# An antibody Fv against an Hpt domain-containing protein

The target, an Hpt domain-containing protein from Acidobacteriota: MGTPQQAMAEALDRLWKQHHPQIVERVSQIESATRALQANELSKDQQGQANAAAHKLAGVLGTFGLTKGTVLAREAELLYAGDAEPDPGSVPRLHEIASELKVLVSSRK

The starting Fv, heavy and light variable domains: VH: QVQLVESGAEVKKPGSSVKVSCKASGGSFNLPALSWVRQAPGRGLEWMGRFLLFEDIANYAQNFPGRVTITADKSTSTVYMELRSLTSDDTAVYYCARAERRGALGVWGQGTMVTVSS VL: AIRMTQSPSTLSASVGDRVTITCRASQTISDDLAWYQQKPGKAPKLLIYDASRLQSGVPSRFSGSGSGTEFTLTISSLQPDDFATYYCQQLNRNPEYTFGQGTRLEIK

The predicted pose of the binder on its target:
């Protein structure tokens, strides 16, 4: 019986299409915050927005079974967490996270 | 300790242009944002724009429509600000300043006096 | 652009006084505010970032407070070296980081 499995896959594909613009936006928010951090211009407000974007991204990528994406998003969430200014030494890793997330999001199977 | 050294004072005629330099020295040059801030005699501070060395991008305040260009030479650790179509209202001290924390300007040049008179 | 309004424009005080300078933003800027001191003929000097965090080397008699749209700079016991002009700057709305008009602190 492939009918229940097929209905599940079709439902997930519809949800993916619905969420995809927001997923792309959240990856973009992480990248923008990383550029601001590199410039010593990351505001506390933008840091909070990037933290929230990473948190929501980890949840939604988990729903779609993108486990590597969840791990990457959770790492970004921790790096942007709290009131403390992130260590500028984290910039290369945060750029790498955003790049890998872009690839995962664009190539979903 | 990073220091910002600006070029010398300038006297200019209305309608001309001025180009002020800002050289980073005295330590490892890194790639934070560098801003230009001016101050007319007896007046307050006015943010003009800033440059992002890593991205090679400048952004400008809207009160200088098309008159300001900020550029950099990474090989000499120098940033330039060019102001065109000068009027007497542009008579001011021009500061370069570098972001240190959350965009706050922690390192300042000594300022460059630009006098515009006929 | 976010407008930053300082008050008072001029403040007269004596050595030893406690003084407070206010900065108001036209919209919320969270904690993204810096305070600067400037003496005649000198470049501005950063005092406070993130609304309340003291810059290294700044005397502890300076403090900042506030969040959202209302911010204060306080000098707990005014010293002769503190007679200067003070500016706030918002750092929330990238890229146009506007300054307040300034507050001149004079000896009474």
């Amino acid at each position: 019986m492939g009918t229940p499995q097929q209905a599940m896959a079709e439902a997930l594909d519809r949800l993916w299409k619905q969420h995809h613009p927001q997923i792309v936006e959240r990856v973009s928010q992480i990248e923008s915050a990383t550029r601001a951090l590199q410039a010593n211009e990351l505001s506390k407000d933008q840091q909070g927005q990037a933290n929230a974007a990473a948190h929501k991204l980890a949840g939604v990528l988990g729903t779609f079974g993108l486990t590597k994406g969840t791990v990457l998003a959770r790492e970004a969430e921790l790096l942007y967490a709290g009131d403390a200014e992130p260590d500028p030494g984290s910039v290369p890793r945060l750029h790498e996270i955003a790049s890998e997330l872009k690839v995962l999001v664009s190539s979903r199977k | 300790q990073v220091q910002l050294v600006e070029s010398g004072a300038e006297v200019k005629k209305p309608g001309s242009s001025v180009k002020v330099s800002c050289k980073a020295s005295g330590g490892s040059f890194n790639l934070p944002a560098l801003s230009w801030v001016r101050q007319a005699p007896g007046r307050g501070l006015e943010w003009m724009g800033r440059f992002l060395l890593f991205e090679d991008i400048a952004n400008y305040a809207q009160n200088f429509p098309g008159r300001v260009t900020i550029t950099a030479d990474k090989s000499t650790s120098t940033v330039y600000m060019e102001l065109r179509s000068l009027t007497s209202d542009d008579t001011a001290v021009y500061y370069c300043a570098r972001a240190e924390r959350r965009g706050a300007l922690g390192v300042w040049g000594q300022g460059t006096m630009v006098t515009v008179s006929s | 652009a976010i407008r930053m309004t300082q008050s008072p424009s001029t403040l007269s005080a004596s050595v030893g006084d406690r003084v407070t300078i206010t900065c108001r933003a036209s919209q919320t800027i969270s904690d993204d505010l810096a305070w600067y001191q400037q003496k005649p003929g000198k470049a501005p000097k950063l005092l406070i970032y993130d609304a309340s965090r003291l810059q290294s080397g700044v005397p502890s008699r300076f403090s900042g407070s506030g969040s959202g749209t209302e911010f204060t700079l306080t000098i707990s016991s005014l010293q002769p070296d503190d007679f200067a002009t003070y500016y706030c700057q918002q750092l929330n709305r990238n890229p146009e980081y506007t300054f307040g008009q300034g507050t001149r602190l004079e000896i009474k």

The target site runs from a helix (Arg35 to Ala39) through a loop (Asn40 to Ser43) into another helix (Lys44 to Gln47), with Asp83 to Glu85 nearby. Numbering is sequential along each chain. Binder residues are always labelled heavy or light, and unlabelled residues are the target's.

All structures and binding outcomes here come from computation, not measurement. Each trial is compared with the current lead, initially the starting Fv.

## The rim of the site

Trial 1 makes heavy P32L in CDR-H1, where the proline rests against Asn40. Carrying this mutation, the binder is predicted to be weaker, and the current lead stays. The leucine finds no stable contact, and neighbouring heavy Ala33 loses its backbone hydrogen bond with Ala39. The larger side chain probably keeps the backbones apart.

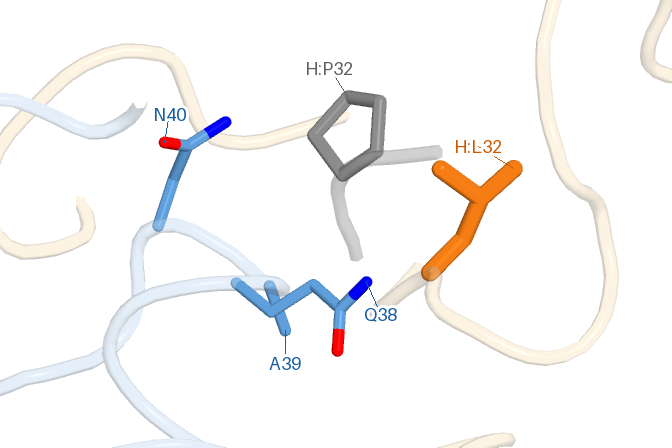
Heavy P32L beside Gln38, Ala39 and Asn40, with the old side chain gray, the new one orange and target residues blue. The close-ups each come from a single predicted structure, whose polar contacts are dashed; a bond that most other predictions lack is treated as absent in the text.

Trial 2 makes heavy R101H in CDR-H3, where the arginine only grazes Asn40 and Glu85. Predicted binding moves neither up nor down, so the mutation is left behind. Histidine grazes the same residues, suggesting that a full positive charge adds little here.

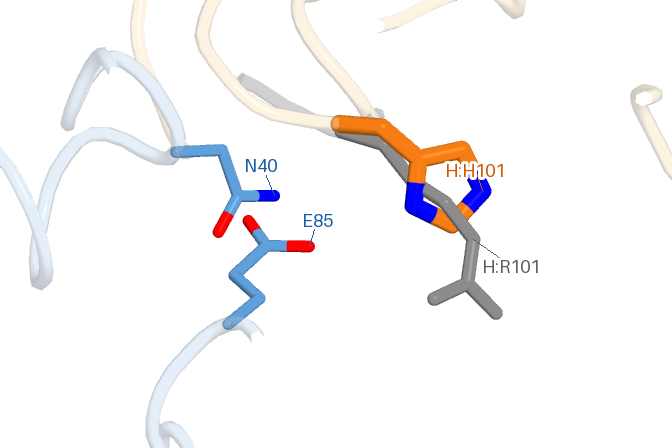
Heavy R101H near Asn40 and Glu85.

Trial 3 combines heavy E100I with light S30L and D32T in CDR-L1. Heavy Glu100 brushes Asn40 and light Ser30 brushes Asp45, while light Asp32 lies against Ser43 and hydrogen-bonds to the Lys44 backbone. Predicted affinity is about level, and none is kept. The isoleucine stays marginal, the leucine settles against Asp45, and the threonine gives up the backbone bond. Either gains offset losses or these contacts matter little.

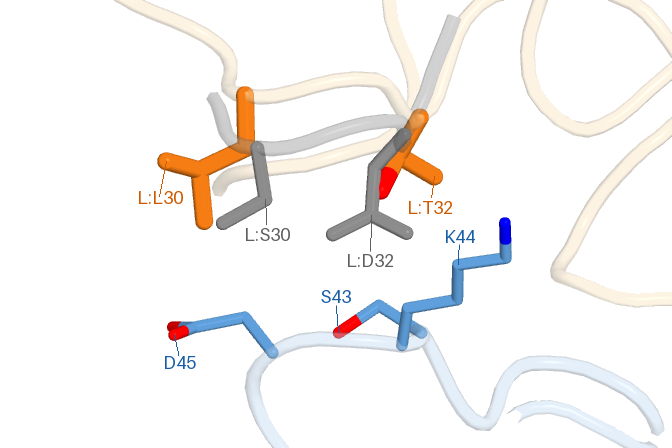
Light D32T and S30L near Ser43, Lys44 and Asp45.

## CDR-H3 and the partners of Glu41

Trial 4 pairs heavy R102H with light S30K, at the serine beside Asp45. Heavy Arg102 hydrogen-bonds to Gln47 and the backbones of Leu42 and Asp83, and lies along Ser43, Lys44 and Glu85. Incorporating the pair is expected to reduce affinity sharply, so it is discarded. No reliable bound arrangement emerges. Histidine probably lacks the reach for arginine's network, although the lysine's effect cannot be separated.

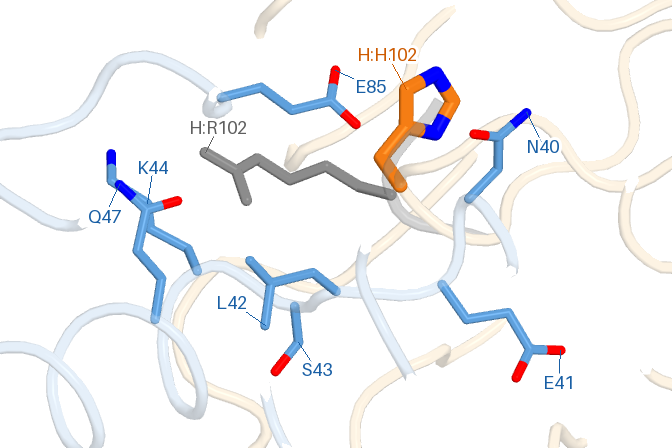
Heavy R102H laid onto the earlier pose, near Asn40 to Lys44, Gln47 and Glu85.

Trial 5 makes heavy A33S, R50V and R102P. Heavy Ala33 bonds to the Ala39 backbone and touches Glu41, heavy Arg50 in CDR-H2 forms a salt bridge with Glu41, and heavy Arg102 holds the network just described. The predicted consequence is much worse binding, and the current lead stands. The complex cannot be placed with confidence. Losing both arginines is a plausible cause, and the serine cannot be judged in such company.

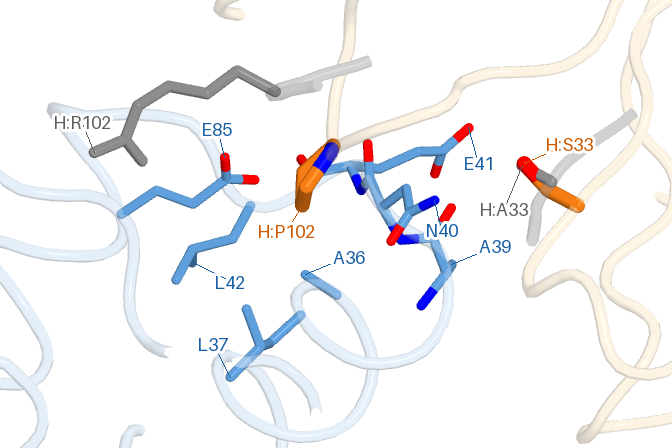
Heavy R102P and A33S laid onto the earlier pose, near Ala39 to Leu42 and Glu85.

Trial 6 makes light R53T and Y97W. Light Arg53 in CDR-L2 has no lasting target contact, while light Tyr97 in CDR-L3 touches and hydrogen-bonds to Glu41. Carrying both, the binder is predicted to be about as strong, and neither is retained. The threonine also stays clear, and tryptophan touches Glu41 without the hydrogen bond. That bond seems dispensable, perhaps because heavy Arg50 still pairs with the carboxylate.

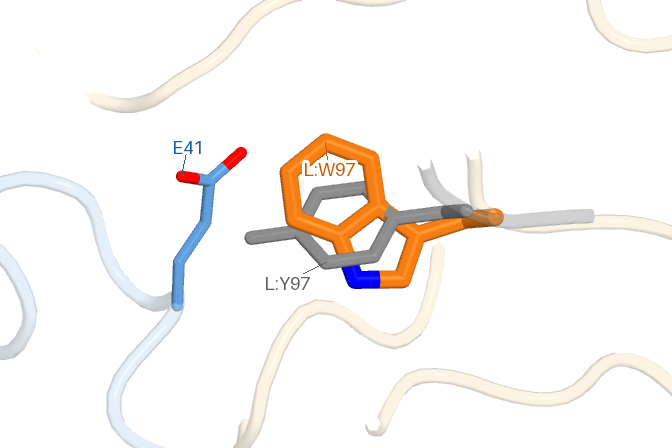
Light Y97W beside Glu41.

## CDR-H1, CDR-H3 and the light-chain edge

Trial 7 combines heavy N30D and P32G with light D31T. Heavy Asn30 makes no steady contact, heavy Pro32 rests on Asn40, and light Asp31 forms a salt bridge with Lys44. Predicted binding moves upward, and this variant becomes the current lead.

The new aspartate stays clear and the glycine skims Gln38 to Asn40, but heavy Leu31 gains a backbone hydrogen bond to Asn40. Light Thr31 hydrogen-bonds to Lys44, whose salt bridge passes to light Asp50. Glycine may let CDR-H1 fit more closely, though no single mutation can take the credit.

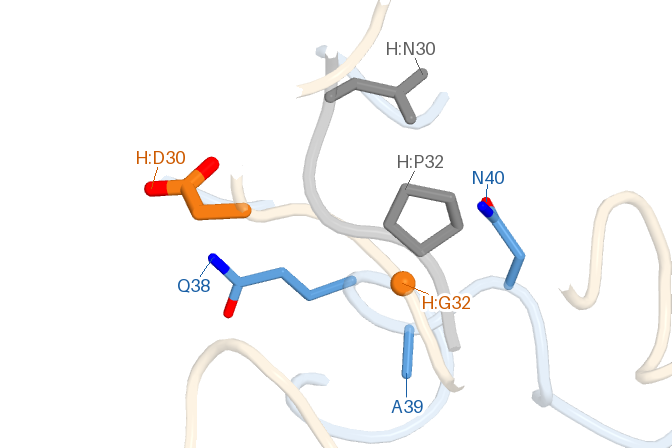
Heavy P32G and N30D near Gln38, Ala39 and Asn40.

Trial 8 pairs heavy R102H with light L91F in CDR-L3. The arginine now also bonds to the Ser43 backbone, while the leucine only brushes Ser43. The result is a large predicted loss of affinity, with no dependable binding geometry, and the pair is dropped. Sharing this outcome with trial 4 points toward the histidine, without isolating it.

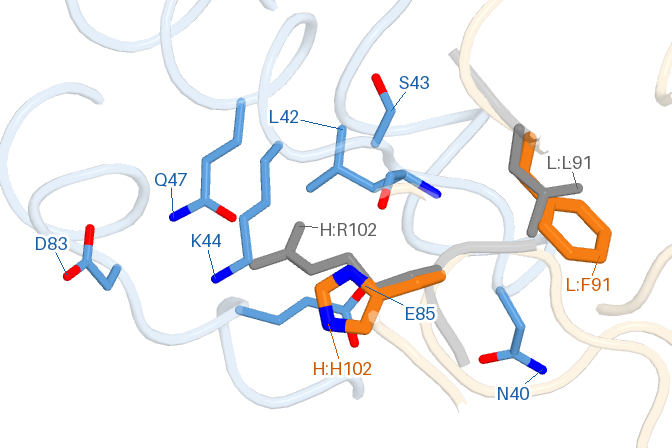
Heavy R102H and light L91F near Asn40, Leu42 to Lys44, Gln47, Asp83 and Glu85.

Trial 9 makes heavy R102G alone, removing the side chain that reaches Leu42, Ser43, Gln47 and Asp83. Incorporating it is expected to cut affinity severely, so the arginine stays. Again no convincing complex forms, and this time a single mutation is responsible. Arginine's long arm and hydrogen-bond donors seem well suited to this cluster of oxygens, which glycine, histidine and proline cannot engage in the same way.

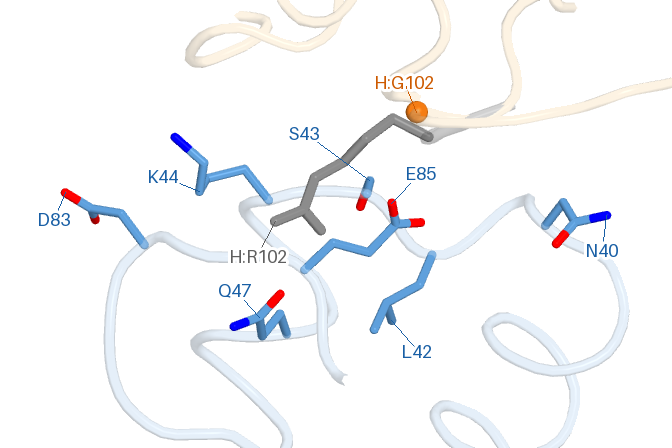
Heavy R102G laid onto the earlier pose, near Asn40, Leu42 to Lys44, Gln47, Asp83 and Glu85.

Trial 10 makes heavy G32T and light T31L. The glycine skims Gln38 to Asn40, and the light-chain threonine hydrogen-bonds to Lys44. Modelled binding worsens greatly, and both are rejected. Leucine touches Lys44 without bonding, and although heavy Thr32 still skims the target, heavy Leu31 and heavy Ala33 lose their backbone bonds to it. As in trial 1, bulk at heavy position 32 may disturb its neighbours.

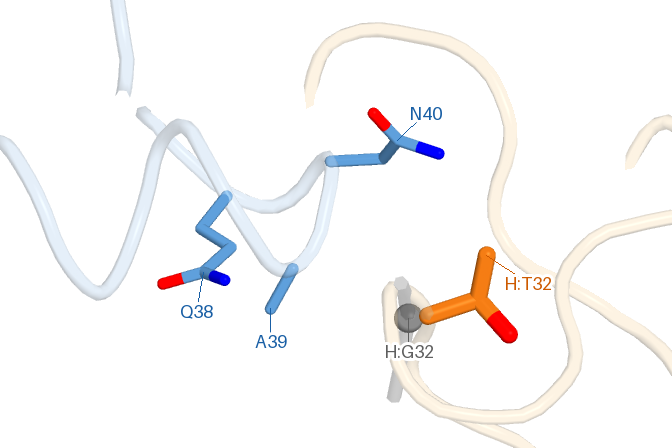
Heavy G32T beside Gln38, Ala39 and Asn40.

## The heavy-chain loops around Ala39 and Asn40

Trial 11 makes heavy A33L, L52H and E100S. Heavy Ala33 meets Ala39 and Glu41, heavy Leu52 in CDR-H2 grazes the same pair, and heavy Glu100 brushes Asn40. Carrying these mutations, the binder is predicted to be far weaker, and the current lead is unchanged. No trustworthy pose shows why, but leucine could crowd the close backbone pairing with Ala39.

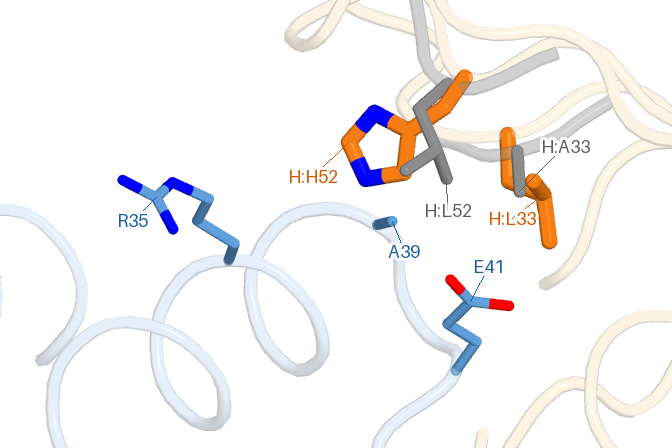
Heavy A33L and L52H near Arg35, Ala39 and Glu41.

Trial 12 combines heavy F54M and A99E with light D50S. Heavy Phe54 in CDR-H2 lies against Gln38, heavy Ala99 in CDR-H3 touches Asn40 and bonds to it through its backbone, and light Asp50 pairs with Lys44. Predicted binding falls steeply, and none is carried forward. The bound geometry is uncertain. Losing an aromatic ring, losing a salt bridge and placing a charge against Asn40 could each contribute.

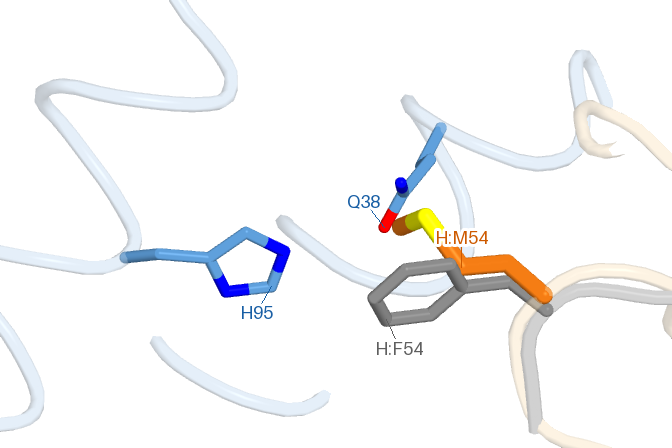
Heavy F54M laid onto the earlier pose, with Gln38 and His95.

Trial 13 makes heavy L31G and L52F. The backbone of heavy Leu31 bonds to Asn40, and heavy Leu52 grazes Ala39 and Glu41. Affinity shows a predicted loss, so the pair is set aside. Phenylalanine presses on Ala39, but the glycine loses contact, and the hydrogen bonds from heavy Ala33 to Ala39 and light Ser30 to Asp45 disappear. The ring may be too bulky, or the glycine may loosen CDR-H1.

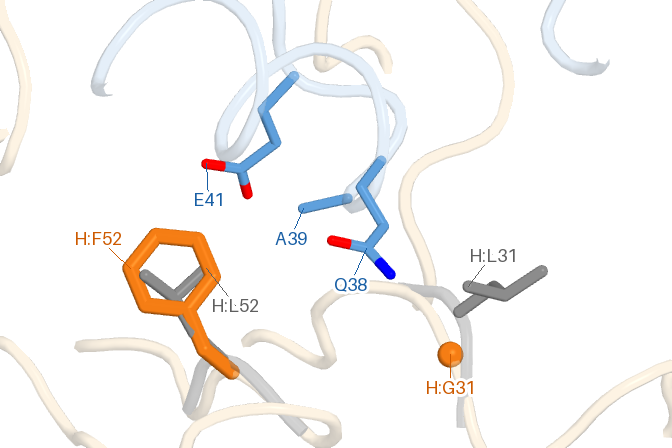
Heavy L52F and L31G near Gln38, Ala39 and Glu41.

Trial 14 combines heavy G103D with light S30A and Y97L. Heavy Gly103 in CDR-H3 pairs backbone to backbone with Asn40, light Ser30 hydrogen-bonds to Asp45, and light Tyr97 touches Glu41. Incorporating these is expected to lower affinity greatly, and they are not kept. No credible pose results. Aspartate may not fit where glycine approaches so closely, though the light-chain mutations could also matter.

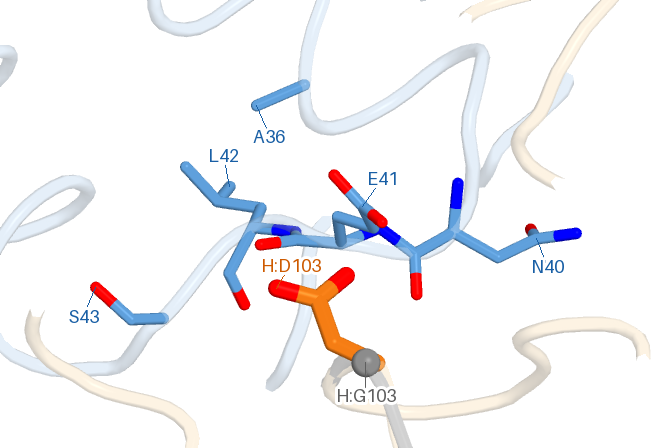
Heavy G103D laid onto the earlier pose, near Ala36 and Asn40 to Ser43.

Trial 15 makes heavy G32M and A99I with light T31R. Both heavy-chain residues sit by Asn40, and light Thr31 bonds to Lys44. Computed binding worsens markedly, leaving the current lead in place. Without a reliable complex, the cause remains open. Larger side chains may crowd Asn40, and arginine brings a like charge toward Lys44.

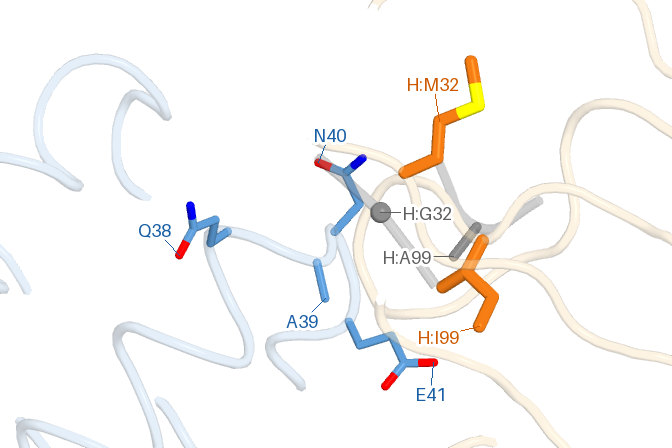
Heavy A99I and G32M near Gln38 to Glu41.

Trial 16 makes heavy L52V alone, shortening the side chain that grazes Ala39 and Glu41. Carrying it, the binder is predicted to be stronger, and it becomes the current lead. Valine and nearby heavy Phe54 both settle against Ala39, although heavy Leu31 loses its bond to Asn40. A compact side chain may let CDR-H2 sit closer, consistent with the poorer variants containing histidine or phenylalanine here.

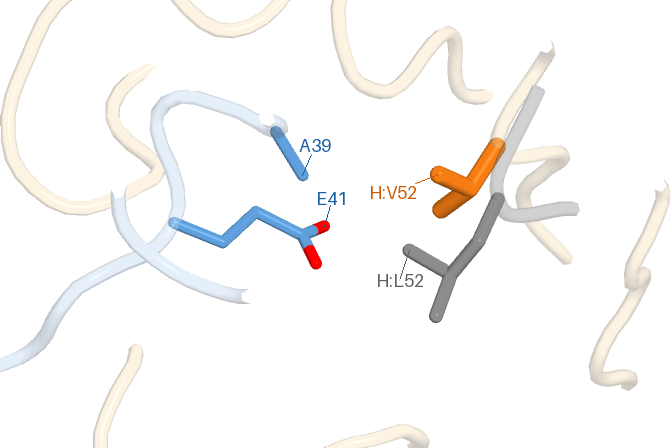
Heavy L52V beside Ala39 and Glu41.

Trial 17 makes heavy A33S and A99T. These alanines touch Glu41 and Asn40 respectively, and their backbones bond to Ala39 and Asn40. Predicted binding rises, and both mutations join the current lead.

The backbone bonds survive, while serine adds a hydrogen bond to Glu41 and threonine adds one to the Ala39 backbone. Heavy residues 30 to 32 now engage Gln38, though heavy Val52 eases off Ala39. Small hydroxyl side chains probably add bonds without crowding, but their separate shares are unknown. The serine's presence here also suggests that the arginine replacements drove the loss in trial 5.

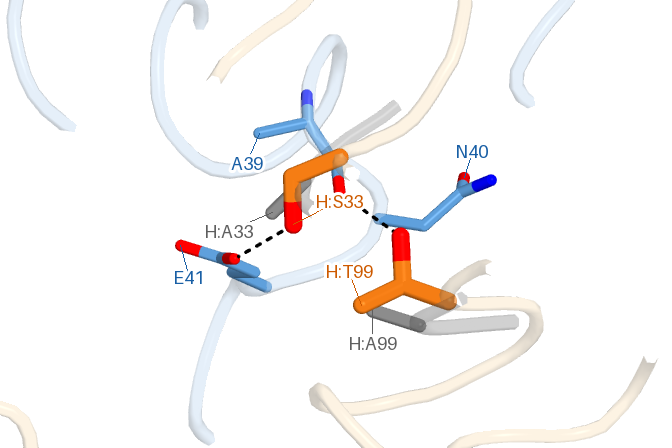
Heavy A99T and A33S beside Ala39, Asn40 and Glu41.

## What the target wants

The best design overall comes from trial 17 and is predicted to bind far better than the start. It carries heavy N30D, P32G, A33S, L52V and A99T, plus light D31T.

Its sequence: VH: QVQLVESGAEVKKPGSSVKVSCKASGGSFDLGSLSWVRQAPGRGLEWMGRFVLFEDIANYAQNFPGRVTITADKSTSTVYMELRSLTSDDTAVYYCARTERRGALGVWGQGTMVTVSS VL: AIRMTQSPSTLSASVGDRVTITCRASQTISTDLAWYQQKPGKAPKLLIYDASRLQSGVPSRFSGSGSGTEFTLTISSLQPDDFATYYCQQLNRNPEYTFGQGTRLEIK

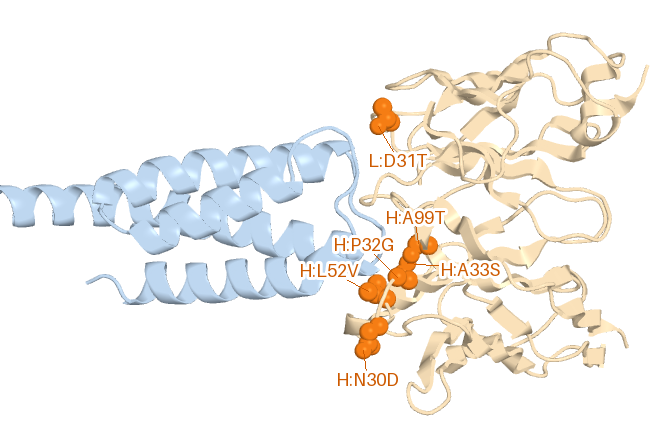
The final complex, with the target pale blue, the binder pale orange and side chains that differ from the start as orange spheres.

The predictions favor an interface carried mainly by the heavy chain, with arginine at heavy 102 reaching Gln47 and the backbones of Leu42, Ser43 and Asp83. Along Gln38 to Glu41 they favor small residues that allow backbone hydrogen bonds: glycine at heavy 32 and 103, serine at heavy 33 and threonine at heavy 99, with a compact valine at heavy 52.

Around this core, heavy Phe54 covers Arg35, Gln38 and Ala39. Salt bridges join heavy Arg50 to Glu41, heavy Glu55 to Arg35 and light Asp50 to Lys44, though none is tested alone.

Above all, the predictions argue against replacing heavy Arg102 or enlarging heavy 32. Mostly on the evidence of combined mutations, they also disfavor bulky or charged side chains at heavy 33, 52, 99 and 103.